Interviewer: What is the target?

Designer: It is a zinc ribbon domain-containing protein from a candidate division Zixibacteria bacterium, possibly just one domain of it. The binder is an 88-residue minibinder. Every structure and outcome here is computed, and no binding has been measured.

Interviewer: The target sequence is: MLNTINCWSCKEEVEVPEKVTRQDECPKCGTPLKCCFHCRFYDKEAYHQCLEPQAEWVRYKEKANFCEYFKYRFAYMEKQEEMPLDTPEARKNAWDSLFED

The starting binder is: NLSWEQQLPRRIARVSRKARRKGVTLRSLAKRLAIDRADRKMERLRAAGASDAAKMRLSMNLMIVLTMIDEEVEAFNRRERRTGRHHQ

Computed backbone of the complex, before any changes:
């Protein structure tokens, strides 16, 4: 769970090494792991499709890159099939979870 | 203690000033900061041997917060347009 991603190419949940290298590949389909489609900062609606403002533009989101800001978008960071109801209590708990000590 | 309804707008306003200074969008910076914070908390849960349920709750809580951020950024931008403060 903690060290897994959803491969953009084959859609499988795969384990990734903690140390990121440009040569790492999906163990199931061989696509590069260090690419923007696997980065937690990828957002297709953001400027240059990237939430990291200091990163240089990467044209080919599917290809291995040299980005120094790359961090895996772990599977837990993606929307789950079953999401809790969006209630005032759920919002309070979520806020407290992230922003309270 | 302030409620999240009071804290979130204050945080977004603070992040907006930082985003302006850095030349980046408010939405990008606000979301990045929340994601980085969740990652640090997840690392602490892992180090503490937390249950899968606790890790899942943090994941769901991050998704809820990202939604709250999107809504507040939109509201903030509407207020800035109404006051005549224009952004790129």
């Amino acid at each position: 769970m903690l060290n897994t991603i959803n491969c953009w190419s084959c859609k499988e949940e795969v384990e990734v090494p903690e140390k990121v290298t440009r040569q790492d590949e999906c163990p199931k389909c061989g696509t590069p792991l260090k690419c923007c489609f696997h980065c937690r900062f990828y957002d297709k609606e953001a400027y240059h499709q990237c939430l990291e403002p200091q990163a240089e533009w990467v044209r080919y989101k599917e290809k291995a890159n040299f980005c120094e800001y790359f961090k895996y978008r772990f599977a837990y960071m993606e929307k789950q099939e079953e999401m809790p109801l969006d209630t005032p209590e759920a919002r309070k708990n979520a806020w407290d979870s992230l922003f309270e000590d | 203690n302030l409620s999240w309804e009071q804290q979130l707008p204050r945080r977004i306003a603070r992040v907006s000033r930082k985003a302006r200074r850095k030349g980046v969008t408010l939405r990008s910076l606000a979301k990045r900061l929340a994601i980085d914070r969740a990652d640090r908390k997840m690392e602490r849960l892992r180090a503490a041997g937390a249950s899968d349920a606790a890790k899942m709750r943090l994941s769901m809580n991050l998704m809820i917060v990202l939604t709250m951020i999107d809504e507040e950024v939109e509201a903030f931008n509407r207020r800035e347009r109404r006051t005549g403060r224009h952004h790129q």

Where does the binder sit?

Designer: Its three helices meet the target's C-terminal helix, including Arg91, Trp95, Leu98 and Phe99. They also reach the target's stretch from Tyr76 to Pro84, and loops carrying Arg40, Phe41, Asp43 and Leu51 to Pro53. Each mutant is compared with the best design so far.

Interviewer: What does arginine 37 to valine do in the binder's second helix?

Designer: It is predicted to be tolerated, with no gain. Arg37 hydrogen-bonds to the backbone of target Leu98 and lies against Phe99. Valine cannot make that bond but touches both residues, so nonpolar contact may compensate. Mutations that make no difference are not kept.

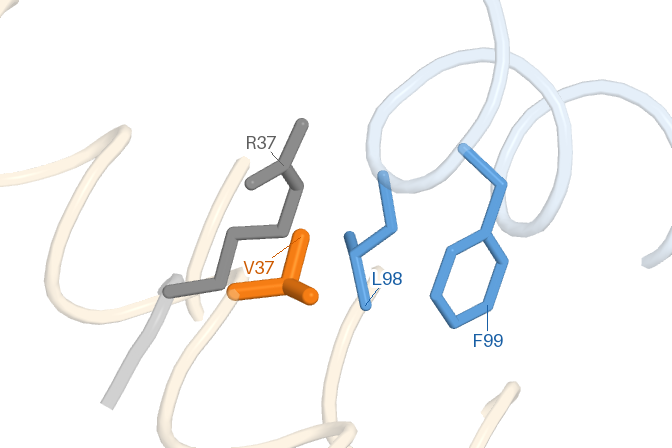
Arginine 37 to valine beside target Leu98 and Phe99, with the old side chain gray, the new one orange and target residues blue. Throughout, dashed lines are the polar contacts of just the one model drawn; the text counts only contacts that most of the models share.

Interviewer: And isoleucine 64 to methionine, in the third helix?

Designer: The mutation is computed to be neutral. Both side chains rest against target Arg91 and Ala94. The longer methionine also reaches Asp86, but a charged carboxylate probably has little to offer it.

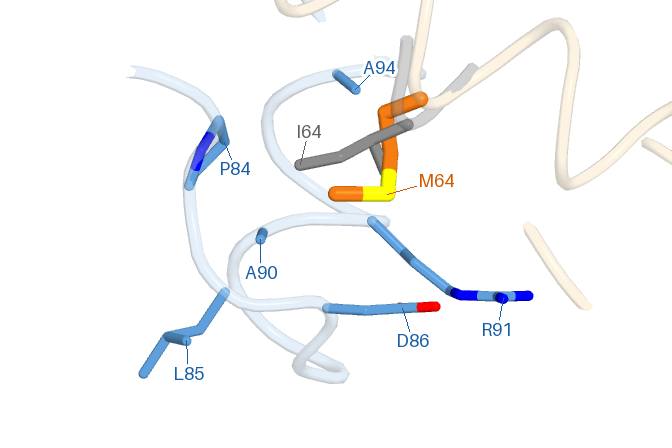
Isoleucine 64 to methionine, with target Asp86, Arg91 and Ala94.

Interviewer: What about lysine 31 to tyrosine, in the second helix?

Designer: Predicted binding stays about level. Lys31 forms a salt bridge with target Asp43, while tyrosine finds no lasting partner. That charge pair appears dispensable, as pairs exposed to water often are.

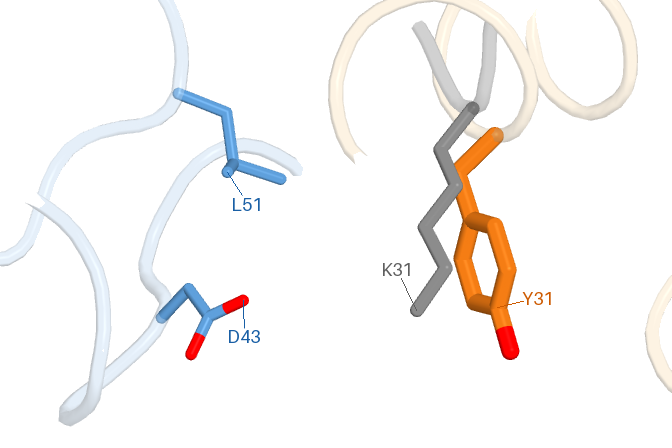
Lysine 31 to tyrosine, with target Asp43 and Leu51.

Interviewer: How does arginine 11 to tyrosine fare in the first helix?

Designer: It is neither a better nor a poorer predicted binder. Arg11 leans on target Phe99, and tyrosine adds contact with Trp95. Aromatic rings suit such neighbors, but binder Val65 loses Phe99, which may offset the gain.

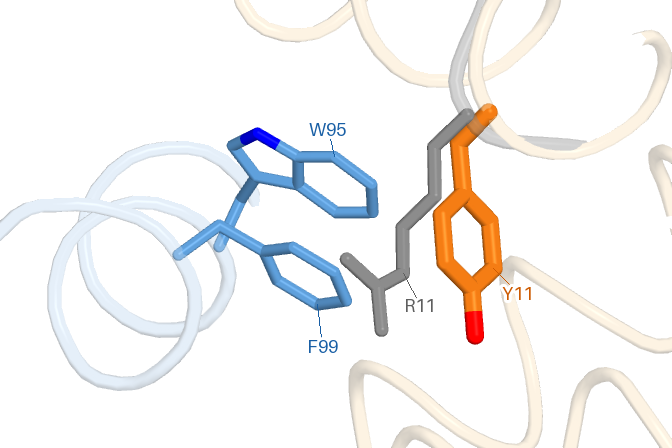
Arginine 11 to tyrosine, with target Trp95 and Phe99.

Interviewer: What happens with methionine 68 to leucine, in the third helix?

Designer: This is predicted to be tolerated. Met68 spans target Arg91 and Trp95, whereas the shorter leucine keeps only Arg91. Binder Arg11 picks up Trp95, possibly making up the difference.

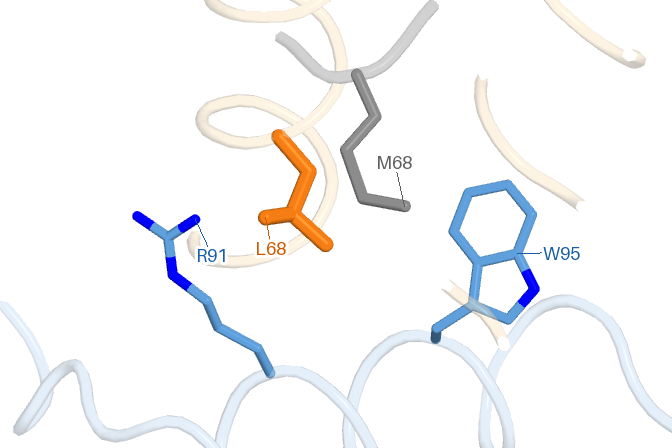
Methionine 68 to leucine, with target Arg91 and Trp95.

Interviewer: And methionine 56 to tryptophan, in the same helix?

Designer: The complex is predicted to be about as stable as before. Met56 sits against target Gln80, while tryptophan only grazes Glu82. These polar loop residues seem to offer no pocket for a large ring.

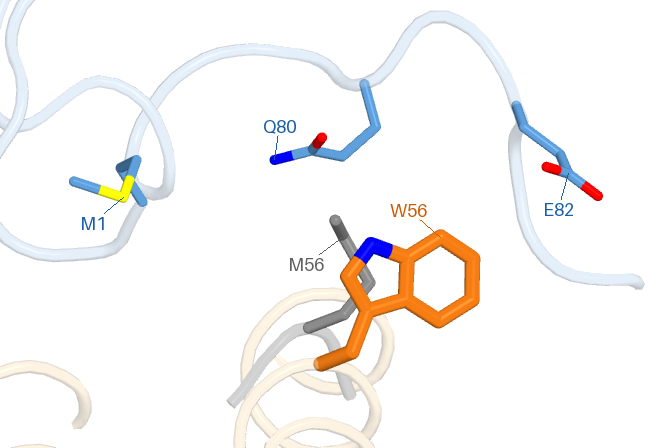
Methionine 56 to tryptophan, with target Met1, Gln80 and Glu82.

Interviewer: What about valine 24 to isoleucine, in the loop before the second helix?

Designer: The computed effect is neutral. Both branched, nonpolar side chains rest on the ring of target Pro53, and the extra carbon apparently adds nothing useful.

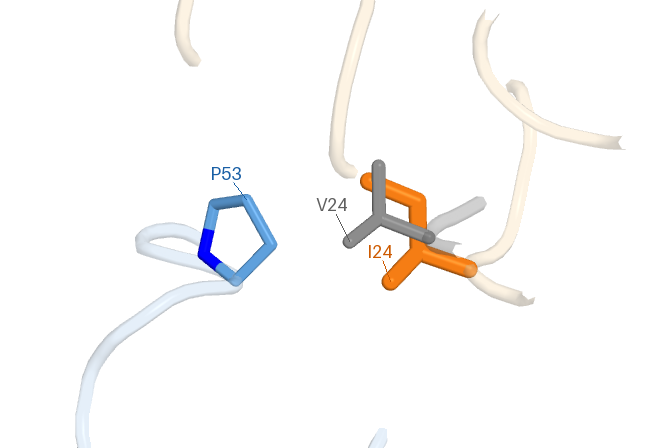
Valine 24 to isoleucine, with target Pro53.

Interviewer: How about arginine 32 to lysine, in the second helix?

Designer: It is predicted to be tolerated, without benefit. Lysine preserves arginine's salt bridge to target Glu52 and its contact with Phe41, and also touches Leu51 and Pro53. Either long, positive side chain seems to serve.

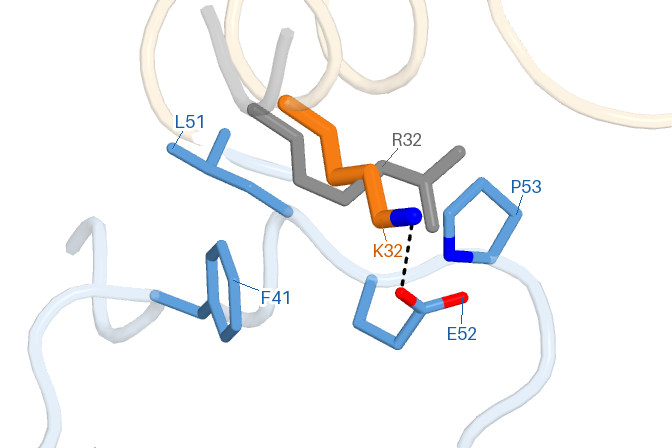
Arginine 32 to lysine, with target Phe41, Leu51, Glu52 and Pro53.

Interviewer: And alanine 34 to glycine, nearby?

Designer: The prediction hardly moves. Ala34 only brushes target Leu98 and Phe99, and glycine has no persistent contact. Glycine tends to weaken helices, but no cost shows here.

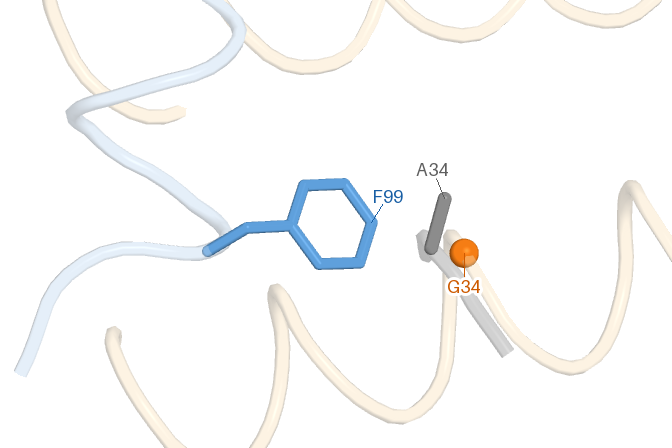
Alanine 34 to glycine, with target Phe99.

Interviewer: What does threonine 67 to asparagine do in the third helix?

Designer: This mutant is an equivalent predicted binder. Threonine skims target Asp86 and Arg91, and asparagine skims Met83 and Asp86, so the position looks peripheral. Elsewhere, binder Asp36 gains a salt bridge to target Arg40, while binder Val24 and Lys31 lose Pro53 and Asp43.

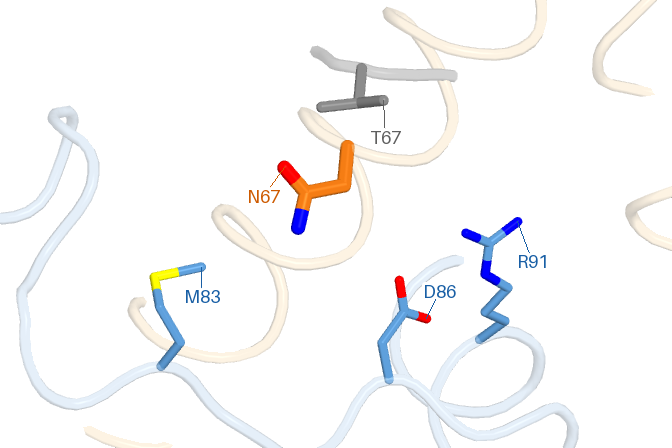
Threonine 67 to asparagine, with target Met83, Asp86 and Arg91.

Interviewer: What about aspartate 39 to glycine, in the second helix?

Designer: That is predicted to be tolerated. The salt bridge from Asp39 to target Arg40 disappears, leaving only a glancing contact. Like the pair at binder position 31, it seems to contribute little.

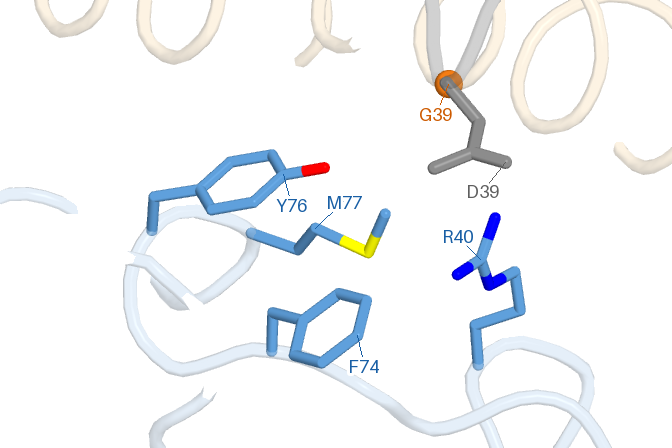
Aspartate 39 to glycine, with target Arg40, Phe74, Tyr76 and Met77.

Interviewer: And alanine 38 to phenylalanine, next to it?

Designer: This is predicted to stabilize the complex greatly. Ala38 hardly reaches target Leu98, whereas phenylalanine settles against Met77. Binder Ile35, Asp52 and Leu58 also gain contact with target Phe41, Met1 and Leu98, respectively, though binder Lys41 loses Ser97 and Met42 loses Tyr76. The ring probably fills a gap that alanine leaves open, and methionine is a good partner for an aromatic face. This becomes the best design so far, and Phe38 is carried forward.

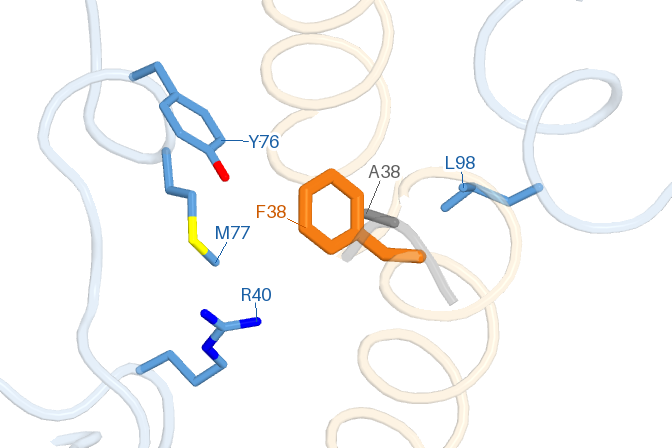
Alanine 38 to phenylalanine, with target Arg40, Tyr76, Met77 and Leu98.

Interviewer: On that background, what does valine 24 to glycine do?

Designer: It is predicted to be severely damaging, and valine stays. Glycine nearly loses touch with target Pro53, and binder Val65 comes away from Phe99. Since isoleucine is tolerated here, the loop probably needs a nonpolar side chain. Glycine's flexibility may also matter, because the threonine 67 to asparagine mutant loses the Pro53 contact without a predicted penalty.

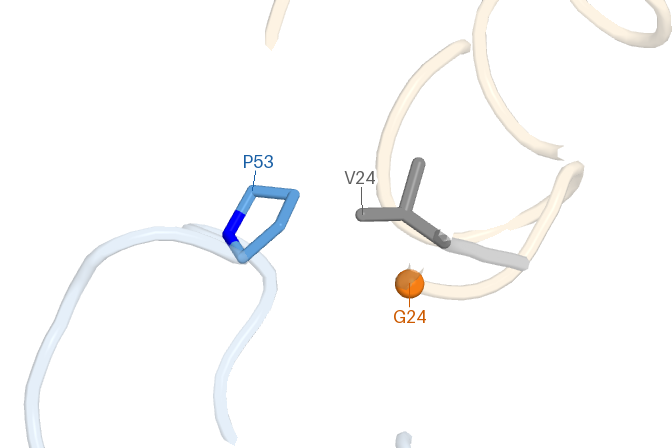
Valine 24 to glycine, with target Pro53.

Interviewer: How does alanine 34 to leucine fare?

Designer: It is computed to be neutral. Leucine turns alanine's faint contact with target Phe99 into a fuller one. However, binder Leu62 loses Leu98 and Val65 trades Phe99 for Trp95, so contact may simply be redistributed. Neither shrinking nor enlarging this side chain changes the prediction much.

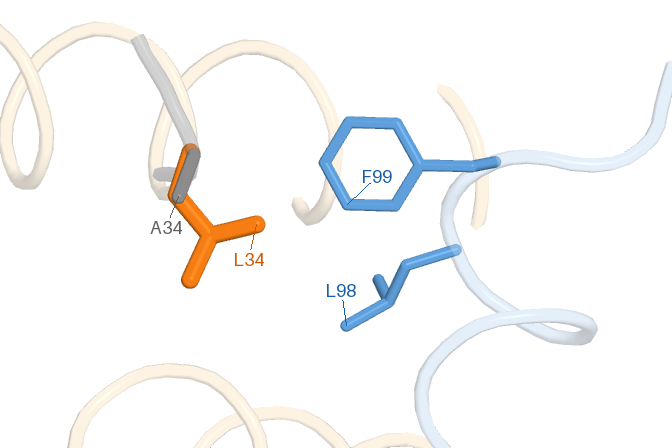
Alanine 34 to leucine, with target Leu98 and Phe99.

Interviewer: And glutamine 7 to glutamate, in the first helix?

Designer: Predicted binding is essentially unchanged. Glutamate still lies against target Trp95 but lacks glutamine's hydrogen bond to it, suggesting that this bond is optional.

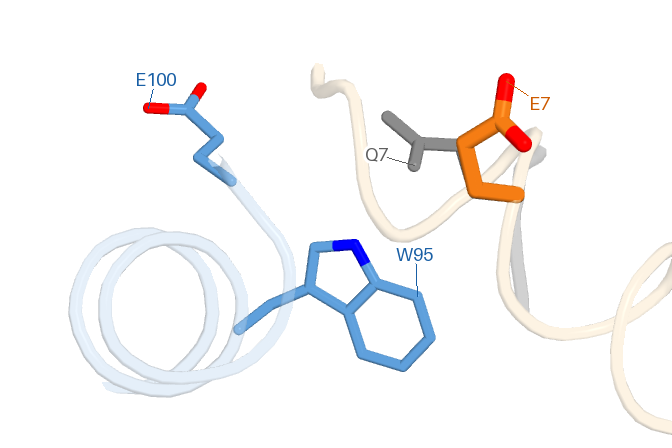
Glutamine 7 to glutamate, with target Trp95 and Glu100.

Interviewer: What about valine 65 to isoleucine, in the third helix?

Designer: The mutant is a poorer predicted binder and is not kept. Val65 nestles among target Ala94, Leu98 and Phe99, and isoleucine additionally reaches Trp95. Binder Met68 then loses Trp95, and Gln7 shifts its hydrogen bond from Trp95 to Glu100. Each loss is tolerated in another mutant, so crowding of a snug site is the likelier cause.

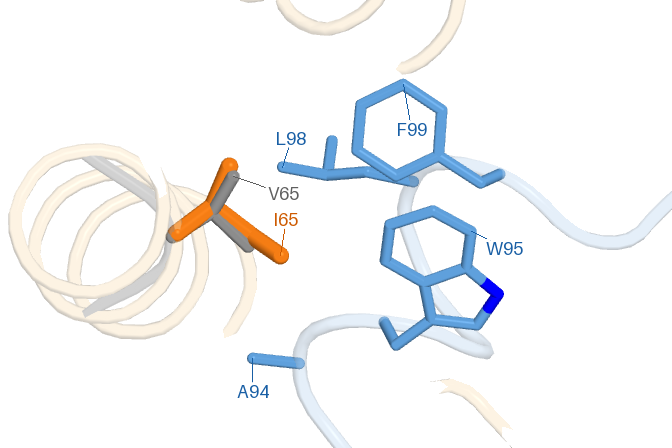
Valine 65 to isoleucine, with target Ala94, Trp95, Leu98 and Phe99.

Interviewer: And methionine 63 to arginine, in the same helix?

Designer: This is predicted to be advantageous. Met63 lies along target Met77, Glu78, Lys79 and Met83. Arginine keeps the Met83 contact and hydrogen-bonds to Gln80 and the backbone of Glu78 and Lys79, while binder Met60 gains contact with Glu82. Arginine's tip probably satisfies polar groups that methionine can only cover. Arg63 joins Phe38 in the best design so far.

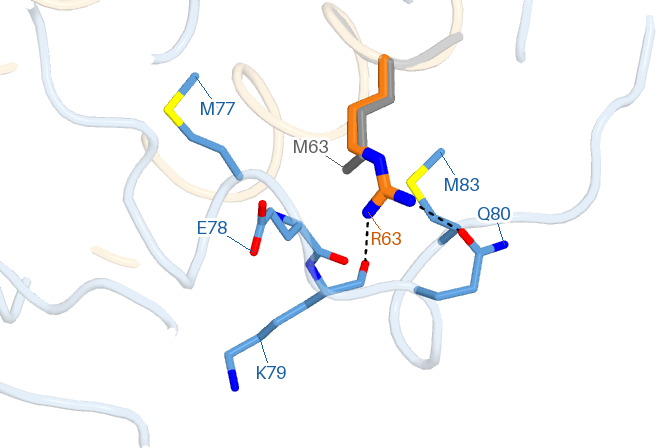
Methionine 63 to arginine, with target Met77, Glu78, Lys79, Gln80 and Met83.

Interviewer: What does methionine 68 to leucine do on this background?

Designer: Again it is predicted to be tolerated, with no advantage, so methionine stays. Leucine keeps target Arg91 and gives up Trp95. No replacement contact appears this time, suggesting that this position need not reach the tryptophan.

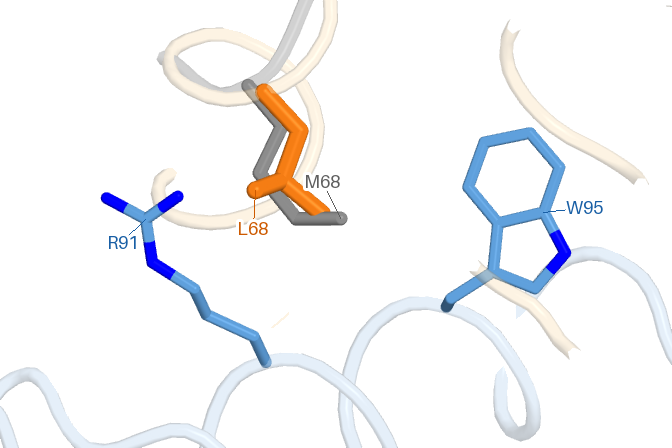
Methionine 68 to leucine, with target Arg91 and Trp95.

Interviewer: Which design is best overall?

Designer: The one combining alanine 38 to phenylalanine with methionine 63 to arginine. It is a far better predicted binder than the start, and its interface is modelled with confidence.

Its sequence is: NLSWEQQLPRRIARVSRKARRKGVTLRSLAKRLAIDRFDRKMERLRAAGASDAAKMRLSMNLRIVLTMIDEEVEAFNRRERRTGRHHQ

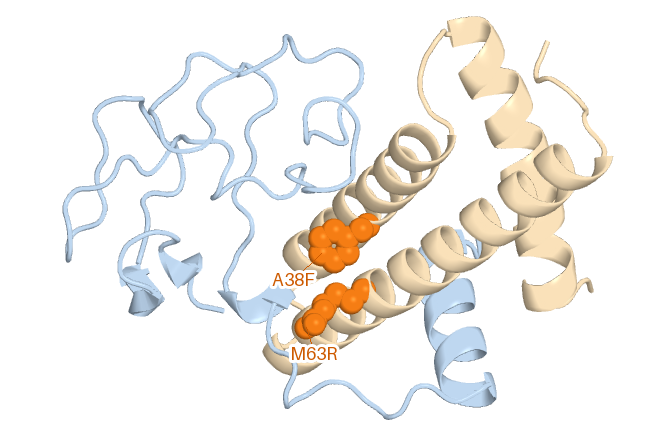
The whole final complex, with the target pale blue, the binder pale orange and the side chains that differ from the start as orange spheres.

Interviewer: So what does this target want from a binder?

Designer: The predictions favor an aromatic ring at binder position 38 against target Met77, and an arginine at 63 donating hydrogen bonds to the stretch from Glu78 to Gln80. They favor a branched nonpolar residue at 24 over target Pro53, and a compact valine at 65 among Ala94, Leu98 and Phe99. Binder Trp4, Leu8, Asn61 and Leu62 also line the target's C-terminal helix, though no mutant tests them.

The predictions argue against glycine at binder position 24 and extra bulk at 65. The salt bridges from 31 and 39 each look expendable, and added bulk at 34 or 56 brings no computed benefit. What they favor is a side chain matched to the space and polarity of its site, since extra contact alone often earns nothing.